Reading the binding site of a DUF1684 protein through a nanobody's substitutions

A tyrosine held in a loop, between a leucine and a lysine, is the most distinctive residue of this site. It offers an aromatic ring in a neighborhood otherwise crowded with charge. The target is the DUF1684 domain-containing protein from Sphingobacteriaceae, and the binder is a nanobody of 116 residues. Every structure and every binding effect described here was computed; nothing was measured in a laboratory.

Target sequence: MKIFTFLLLLISMNSFAQSYAEQIAKHREAYMQDFIKDERAPLKKSDLQNLHFYDADSTYKIFATIALLKNEKVFKMPAFNGSSSDYYRYAHVNFVLDEKKIQMTLYRSVALSNNPLYKDHLFLPFTDETNNKETYGGGRYIDLDAKEIVDNHIEIDFNKAYNPYCAFSEGYRCPVPPEENDLQLAIKAGEKLYTGKKKHQK
Starting nanobody sequence: EVQLVESGGGLVQAGGSLRLFCAASGFTVSDYLVAWLRQAPGKRREWVALINRAGSTRYADSVKDRFTISRDNAKNTVSLQMNSLKPEDTAIYFCARLPSNLRLLWGQGTQVTVSS

Co-folded model of the target and the binder:
């Protein structure tokens, strides 16, 4: 009877809690399907086999402290194609990873902040030591929502870092990650270098 | 396959109520911002209500205090309770999800018709 009760508890725990790896795999499947569903996306179904990711690693799911910035001026964030768009610095996030203290800046797009659907959107562009090795040389992005800030903390999951569309194709405007978000360590999580042929949009 | 399927539309008299449902497959609704939008004949699509990953909600001024968006994580659904319906609420209602590239993905829509 005690062995039977213990077995039922284990079955219930396994059925109730999906592994972190399974949660990330589900997120990645949805991400890949978005290329098919979005008319502006650069990839087709046959290209999806050339998308790669680091194995899910929960040590790259970070519980960061966040400090909101006040009175920040609008600035022009450059894009790789030579254009720019209006952003402002919204907050600093601070955490420890691999025994290193890290600060990153979260940005808010002026254009998106005027759209009710994107009003709370926060942008986290970054570069790290994996770029031009295992990951795209132009850096990677994470999207956050200001309403996810709880008790001066926010979760940042590098396993959900993704490539700009510029990694797959010409003809997109992709913000250049600011120098202040150039991390002095290897973030071995999230999307890896695309191995297919880069698309040329005329 | 990633899909959003709307249901619960129909014909209702002014002052009545309807509940719309958005069933998601291929992704977890609580991992994304999910919104309801609507498009009346001859008009542009407009946002109605949204619920973000943290569960916070927002509403368009035209529906505030009449409509309620909610999320059921166990059923992987988002719903829209619509009370005190008016003829101007007549539209096709769409469920949408914000993907990582900041573009909404849409369902096929469900018709709501409010008769006077």

Numbering runs sequentially along each chain and follows no antibody scheme. The tyrosine is target Tyr118, flanked by Leu117 and Lys119. Around it lie target helix residues Lys26, Ala30, Tyr31, Asp34 and Lys37, the loop residues Asp38, Arg40, Asp120 and Tyr162, and the strand residues His121 and Asp143. In the starting model, the binder's CDR3 ran through the middle of this surface. Binder Leu98 lay against Tyr118, Leu102 covered His121, and Arg97 formed a salt bridge with Asp34. CDR2 reached toward Lys147, Glu148 and Asp120, while the framework residue Glu1 paired with Lys37. This nanobody was the first template.

Variant 1 carried R58F/N101R, one substitution in CDR2 and one in CDR3. The association with the target was predicted to be strongly disfavored relative to the template, which was kept. In the template, Arg58 made a salt bridge with target Asp120 and its side chain hydrogen-bonded to the backbone of Pro116, while Asn101 hydrogen-bonded to Asp38 and Tyr165. The variant's complex could not be placed reliably, so its new contacts are unknown. Phenylalanine cannot replace the charge of Arg58, which may have contributed.

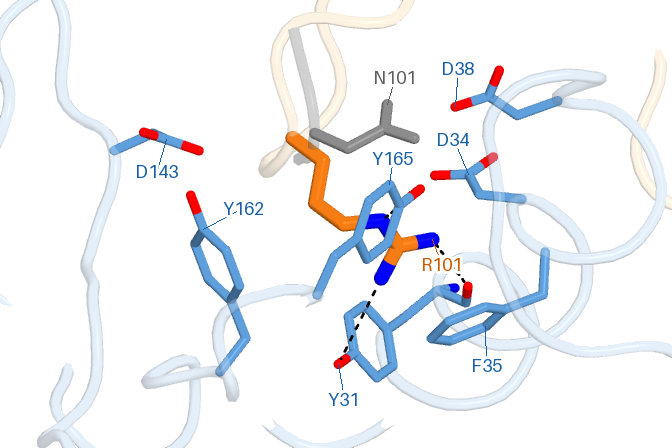
Close-up of N101R near target Asp38, Tyr162 and Tyr165, with the old side chain in gray, the new one in orange and target residues in blue. Dashes in these pictures mark polar contacts in a single prediction; some don't hold up in repeat predictions, and the text doesn't count them.

Variant 2 carried S56V/R58Y, both in CDR2. Here the pair was predicted to lower binding by a large margin, and the template stayed. Ser56 had rested against target Lys147, and Arg58 had its salt bridge with Asp120. Again the model gave no dependable placement, so the contacts cannot say which substitution was at fault. Valine at 56 gave up a polar hydroxyl beside a charged lysine, a possible part of the cause.

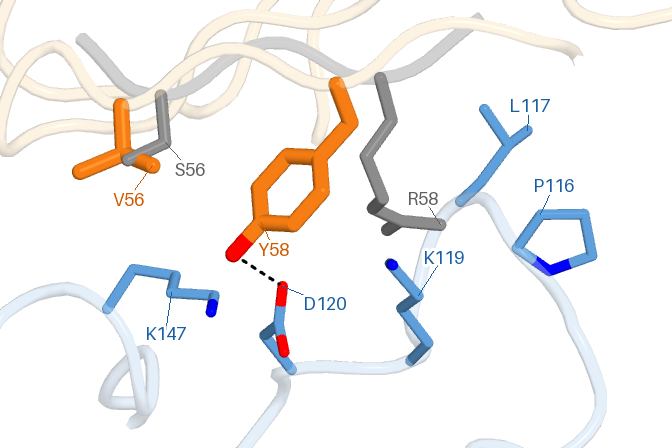
Close-up of S56V and R58Y beside target Lys147, Lys119 and Asp120.

Variant 3 carried L98I/S100G, both in CDR3. Its computed interface was likely equal to that of the template, which was retained. Leu98 had lain against target Tyr118; Ile98 touched both Tyr118 and Leu117. Ser100 had contacted Tyr162 and hydrogen-bonded to it through its backbone, whereas Gly100 kept only marginal contact with Tyr162 and Asp143. Isoleucine is as hydrophobic as leucine, which may be why the exchange at 98 was tolerated in this setting.

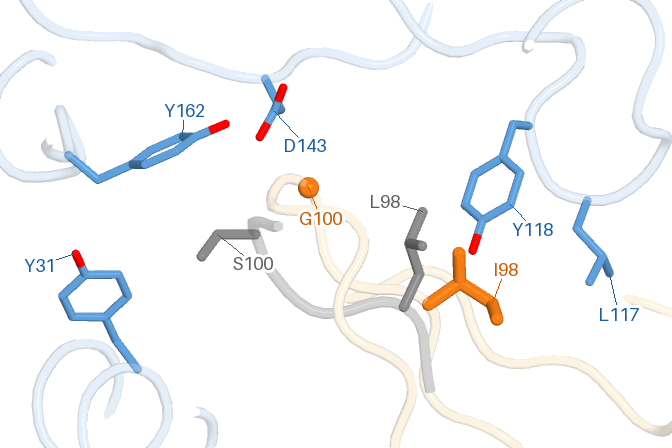
Close-up of L98I and S100G near target Leu117, Tyr118 and Tyr162.

Variant 4 carried R58Y/P99M, in CDR2 and CDR3. The pair was predicted to be highly favorable for binding, and this variant became the new template. Tyr58 lost the salt bridge but hydrogen-bonded to target Asp120 and lay against Lys119 and Asp120. Pro99 had touched only Asp34; Met99 covered Asp34 and Asp38. Nearby, Ser100 gained contact with Tyr31, while Leu104 and Leu105 each gave up a contact. The longer methionine side chain could reach more of the surface, a plausible contribution, but the two substitutions were not separated.

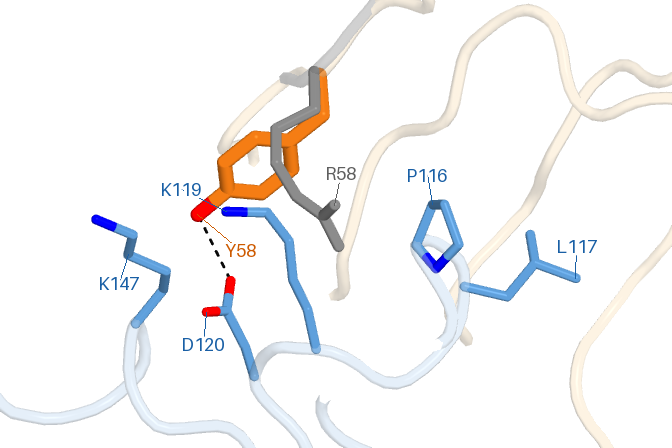
Close-up of R58Y beside target Lys119 and Asp120.

Variant 5 carried L98I/L104I, both in CDR3. The association with the target was predicted to be strongly disfavored relative to the template, which was kept. Leu98 had lain against target Tyr118, and Leu104 sat at the margin of Leu117 and Tyr118. No reliable placement came out of the model. Since L98I had been tolerated beside S100G, suspicion falls on L104I or on the combination; isoleucine's different branching may have fitted poorly there.

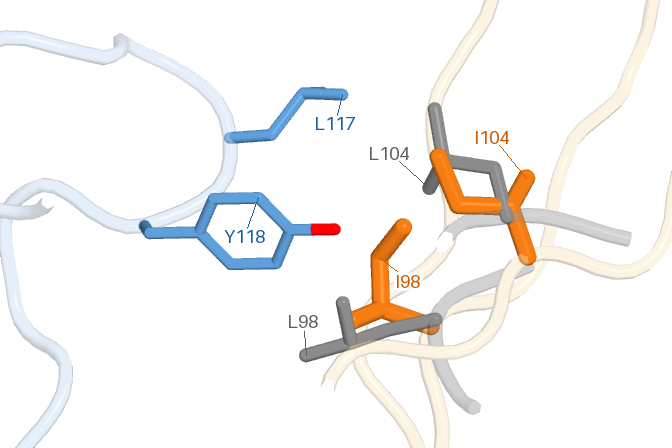
Close-up of L98I and L104I near target Leu117 and Tyr118.

Variant 6 carried Y58Q/R103G, in CDR2 and CDR3. Here the pair was predicted to raise binding by a clear margin, and the variant became the new template. Gln58 hydrogen-bonded to both target Lys119 and Asp120, where Tyr58 had bonded only to Asp120. Arg103 had formed a salt bridge with Asp38 but also sat close to the like-charged Arg40; Gly103 had little contact with either. Relief from that repulsion may have outweighed the lost salt bridge. Met99 also gained contact with Lys37, and Asn101 with Tyr162, while Asn101 lost its hydrogen bond to Tyr165.

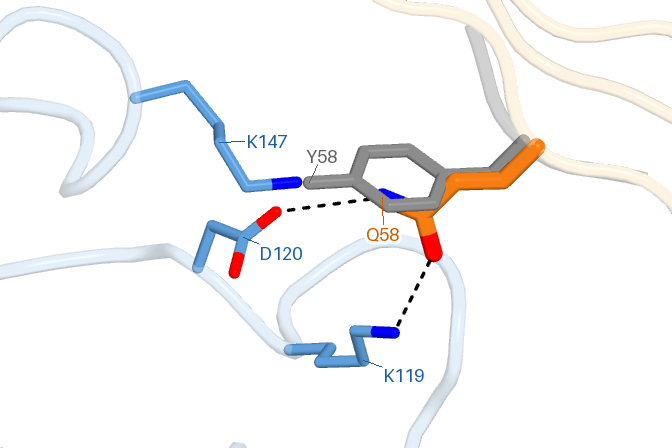
Close-up of Y58Q beside target Lys119, Asp120 and Lys147.

Variant 7 carried G26S/L105G, in CDR1 and CDR3. Its computed interface was likely much worse than that of the template, which stayed. Position 26 remained at the fringe of target Lys26 and Ala30 with either residue. Leu105, however, had covered Lys37, and Gly105 had no lasting contact with the target. Losing that hydrophobic side chain is the likelier cause, though G26S was not tested alone. The hydrogen bond from Gln58 to Lys119 also disappeared.

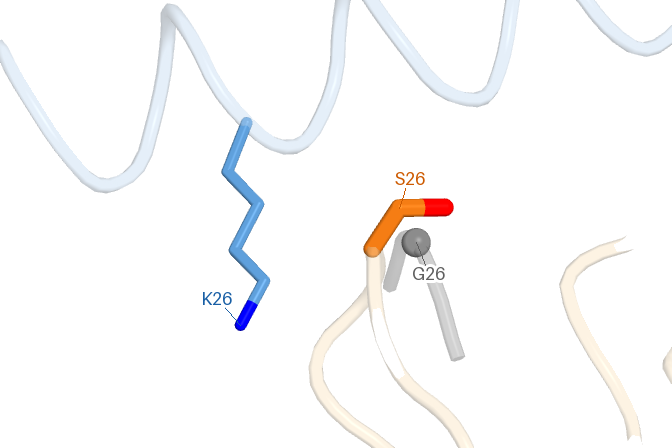
Close-up of G26S near target Lys26.

Variant 8 carried Q58R/G103P, in CDR2 and CDR3. The pair was predicted to be highly unfavorable for binding, and the template was kept. The whole nanobody settled in a different pose. There Arg58 paired with target Asp182 and lay against Asn131, instead of hydrogen-bonding to Lys119 and Asp120 as Gln58 had, and Pro103 had no lasting contact. Proline is far more rigid than glycine, so it may have disturbed the CDR3 loop; the arginine's share is unclear.

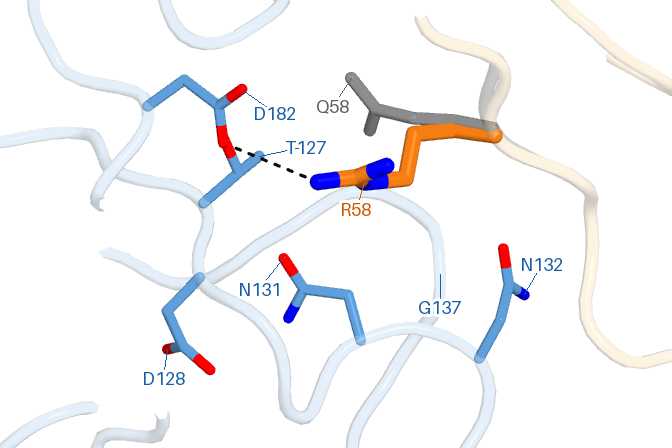
Close-up of Q58R, with the old binder laid onto the new pose, near target Asn131 and Asp182.

Variant 9 carried F27L/L102Y, in CDR1 and CDR3. The association with the target was predicted to be strongly disfavored relative to the template, which was retained. Phe27 had only grazed target Lys26 and Ala30, and Leu27 grazed Ala30 alone. Tyr102 preserved every contact of Leu102, with Leu112, Tyr118 and His121, and added a hydrogen bond to Asp143. Hydrogen bonds from Thr28 to Lys26 and from Gln58 to Lys119 were lost, but the contacts do not account for so large a drop.

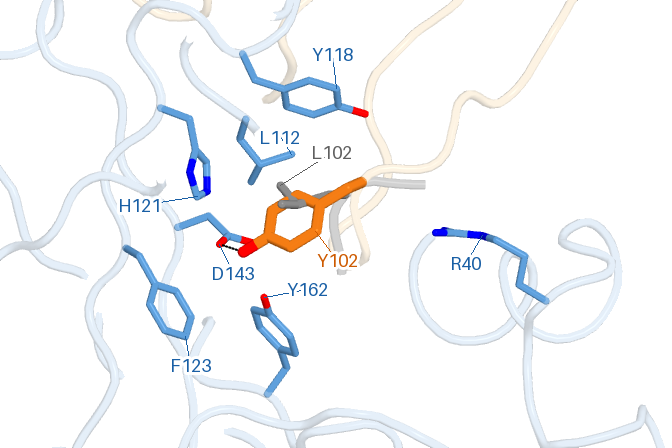
Close-up of L102Y near target Leu112, Tyr118, His121 and Asp143.

Variant 10 carried S56P/L98Y, in CDR2 and CDR3. Here the pair was predicted to lower binding, by a plain rather than a large margin, and the template stayed. Pro56 made fuller contact with target Lys147 than Ser56 had. Tyr98 still lay against Tyr118, added Leu117, and hydrogen-bonded to the backbone of Leu117. On contacts alone the variant looked richer, so they do not explain the result.

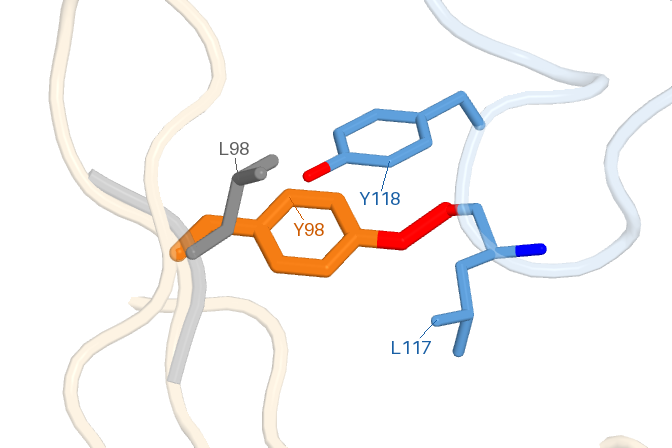
Close-up of L98Y near target Leu117 and Tyr118.

Variant 11 carried T28I/Y32E, both in CDR1. Its computed interface was likely much worse than that of the template, which was kept. Thr28 had hydrogen-bonded to target Lys26; Ile28 instead lay against Lys26 and Gln23. Tyr32 had brushed His27 and Ala30, and Glu32 only His27. Elsewhere, Met99 lost Lys37 and Ser100 lost Tyr162. Replacing a broad aromatic ring with a smaller, charged side chain may have contributed, but the two substitutions cannot be told apart.

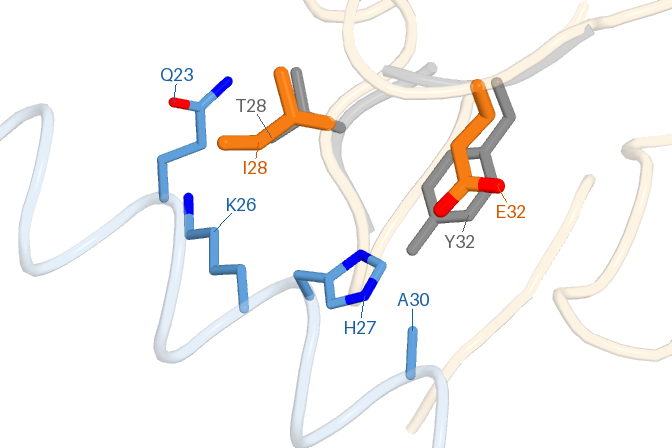
Close-up of T28I and Y32E near target Gln23, Lys26, His27 and Ala30.

Variant 12 carried F27Y/S100T, in CDR1 and CDR3. The pair was predicted to be neutral for binding, and the template was retained. Tyr27 stayed at the edge of target Ala30, and Thr100 held the same neighbors as Ser100, Tyr31 and Tyr162. Both substitutions were conservative, which fits the unchanged prediction. It held even though Thr28 lost its hydrogen bond to Lys26, so that bond alone seems not to be decisive.

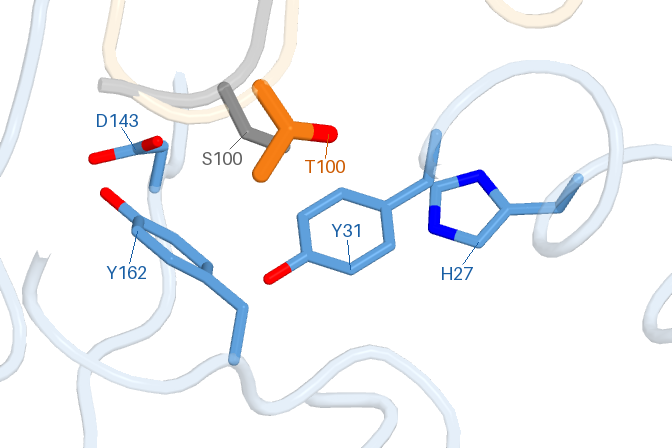
Close-up of S100T near target Tyr31 and Tyr162.

Variant 13 carried A35L/L102V, in CDR1 and CDR3. The association with the target was predicted to be strongly disfavored relative to the template, which stayed. Ala35 had sat just within reach of target Leu117, while Leu102 had covered Leu112, Tyr118 and His121 and hydrogen-bonded to Tyr118 through its backbone. The model found no trustworthy placement. The shorter valine may have filled the space at 102 less well, although the bulkier Leu35 could equally be responsible.

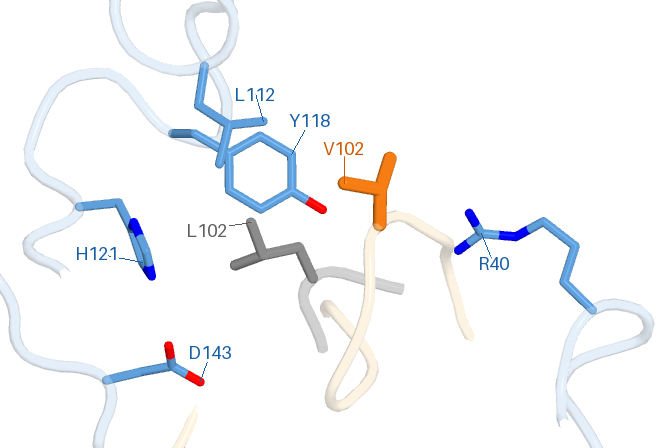
Close-up of L102V near target Leu112, Tyr118 and His121.

Variant 14 carried N52S/M99T, in CDR2 and CDR3. Here the pair was predicted to keep binding steady, and the template was kept. Position 52 stayed at the margin of target Asp145 and Lys147 with either residue. Met99 had covered Asp34, Lys37 and Asp38; Thr99 reached only Asp34. Threonine is smaller, which may explain the lost contacts, yet they carried no predicted penalty.

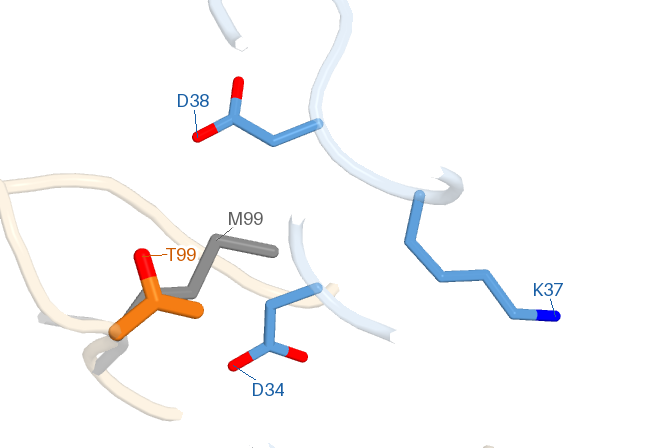
Close-up of M99T near target Asp34, Lys37 and Asp38.

Variant 15 carried A54S/Q58K, both in CDR2. Its computed interface was likely equal to that of the template, which was retained. Ser54 hydrogen-bonded to the backbone of target Lys147 and touched Glu148. Lys58 exchanged Gln58's hydrogen bonds to Lys119 and Asp120 for a salt bridge with Asp120 and a bond to the backbone of Pro116. Binder Arg53 now sat close to the like-charged target Lys160, which may have offset the gains.

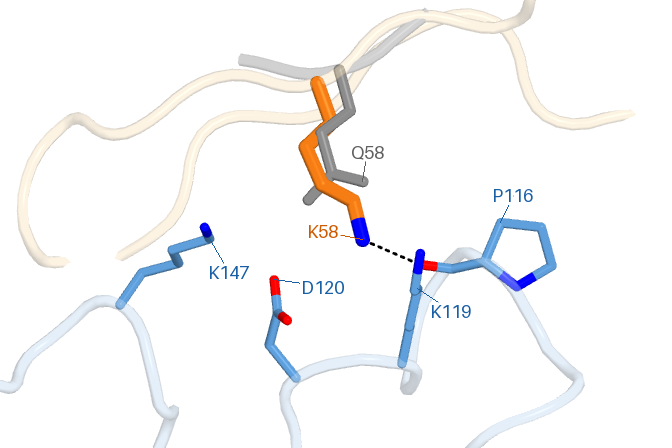
Close-up of Q58K near target Pro116, Lys119 and Asp120.

Variant 16 carried Y32H/M99H, in CDR1 and CDR3. The pair was predicted to be unfavorable for binding, by a plain margin, and the template stayed. His32 lost the slight contact that Tyr32 had with target His27 and Ala30. His99 kept Asp34 but gave up Lys37 and Asp38. Because Thr99 had shed the same contacts at no predicted cost, the smaller ring at 32 may have mattered more, though this remains a guess.

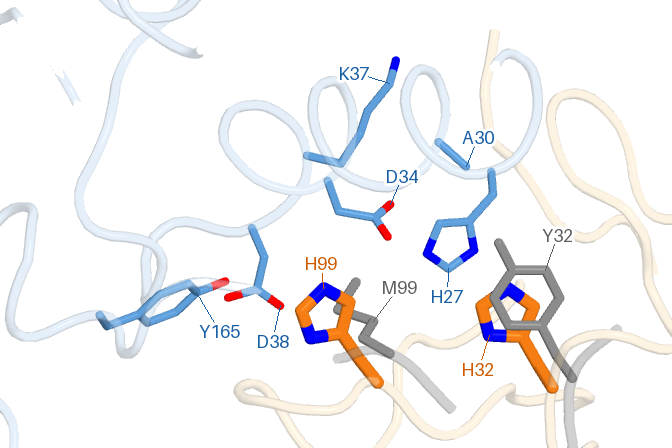
Close-up of Y32H and M99H near target His27, Ala30, Asp34 and Lys37.

Variant 17 carried S100P/N101R, both in CDR3. The association with the target was predicted to be on par with the template, which was kept. Pro100 held Tyr31 and Tyr162 just as Ser100 had. Arg101 stayed against Tyr162 and Tyr165, added Tyr31, and hydrogen-bonded to Tyr31 and to the backbone of Asn163. Its own backbone bonded to Arg40 instead of Tyr162. The long arginine could reach more partners, but placing its positive charge near Arg40 may have cancelled the benefit.

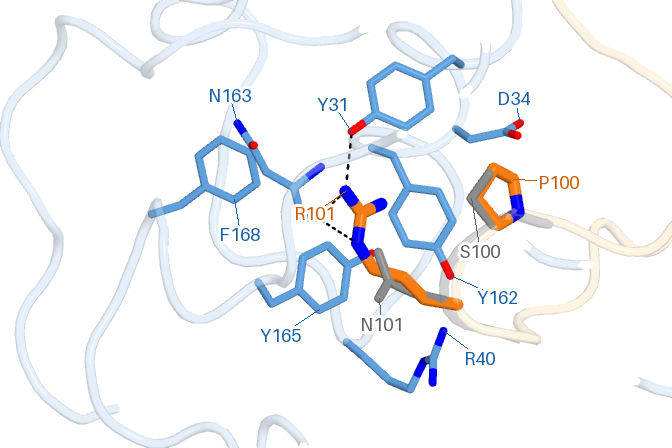
Close-up of S100P and N101R near target Tyr31, Arg40, Tyr162 and Asn163.

The overall best was therefore the template set by variant 6, which differs from the starting nanobody by R58Q, P99M and R103G. It was predicted to bind far better than the start, with a confidently modelled interface.

Final nanobody sequence: EVQLVESGGGLVQAGGSLRLFCAASGFTVSDYLVAWLRQAPGKRREWVALINRAGSTQYADSVKDRFTISRDNAKNTVSLQMNSLKPEDTAIYFCARLMSNLGLLWGQGTQVTVSS

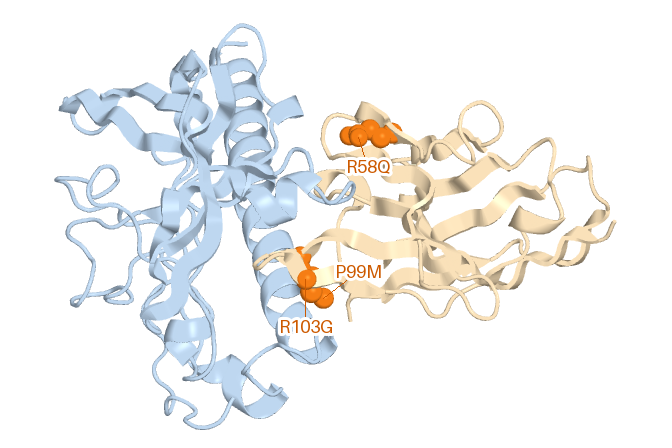
The whole final complex, with the target in pale blue, the binder in pale orange, and the side chains that differ from the start as orange spheres.

What this target wants, as far as the predictions show, is a hydrophobic CDR3 core framed by matched polar and charged contacts. Leucines at binder positions 98, 102, 104 and 105 cover target Leu117, Tyr118, His121 and Lys37. The predictions favor keeping them: every change at 102, 104 or 105 came with a large loss, though always alongside a second substitution. Position 98 accepted isoleucine once, but not beside L104I.

At position 58, the predictions favor a side chain that can engage Asp120. Glutamine served best and lysine matched it, while phenylalanine came with a large loss. Position 99 suits methionine, with threonine an apparent equal and histidine doubtful. Near Arg40, glycine at 103 avoids a clash of like charges, and proline there is a risk. Position 100 is forgiving, since glycine, threonine and proline were all neutral in their pairings. Position 101 can be asparagine or, in the later template, arginine.

In CDR1, an aromatic residue at 32 looks worth keeping, as both replacements came with losses. Ser56 is also best left alone on present evidence. Glu1 with Lys37, Arg97 with Asp34 and Arg53 with Glu148 are charge pairs that were never altered, so their value is inferred from the model alone.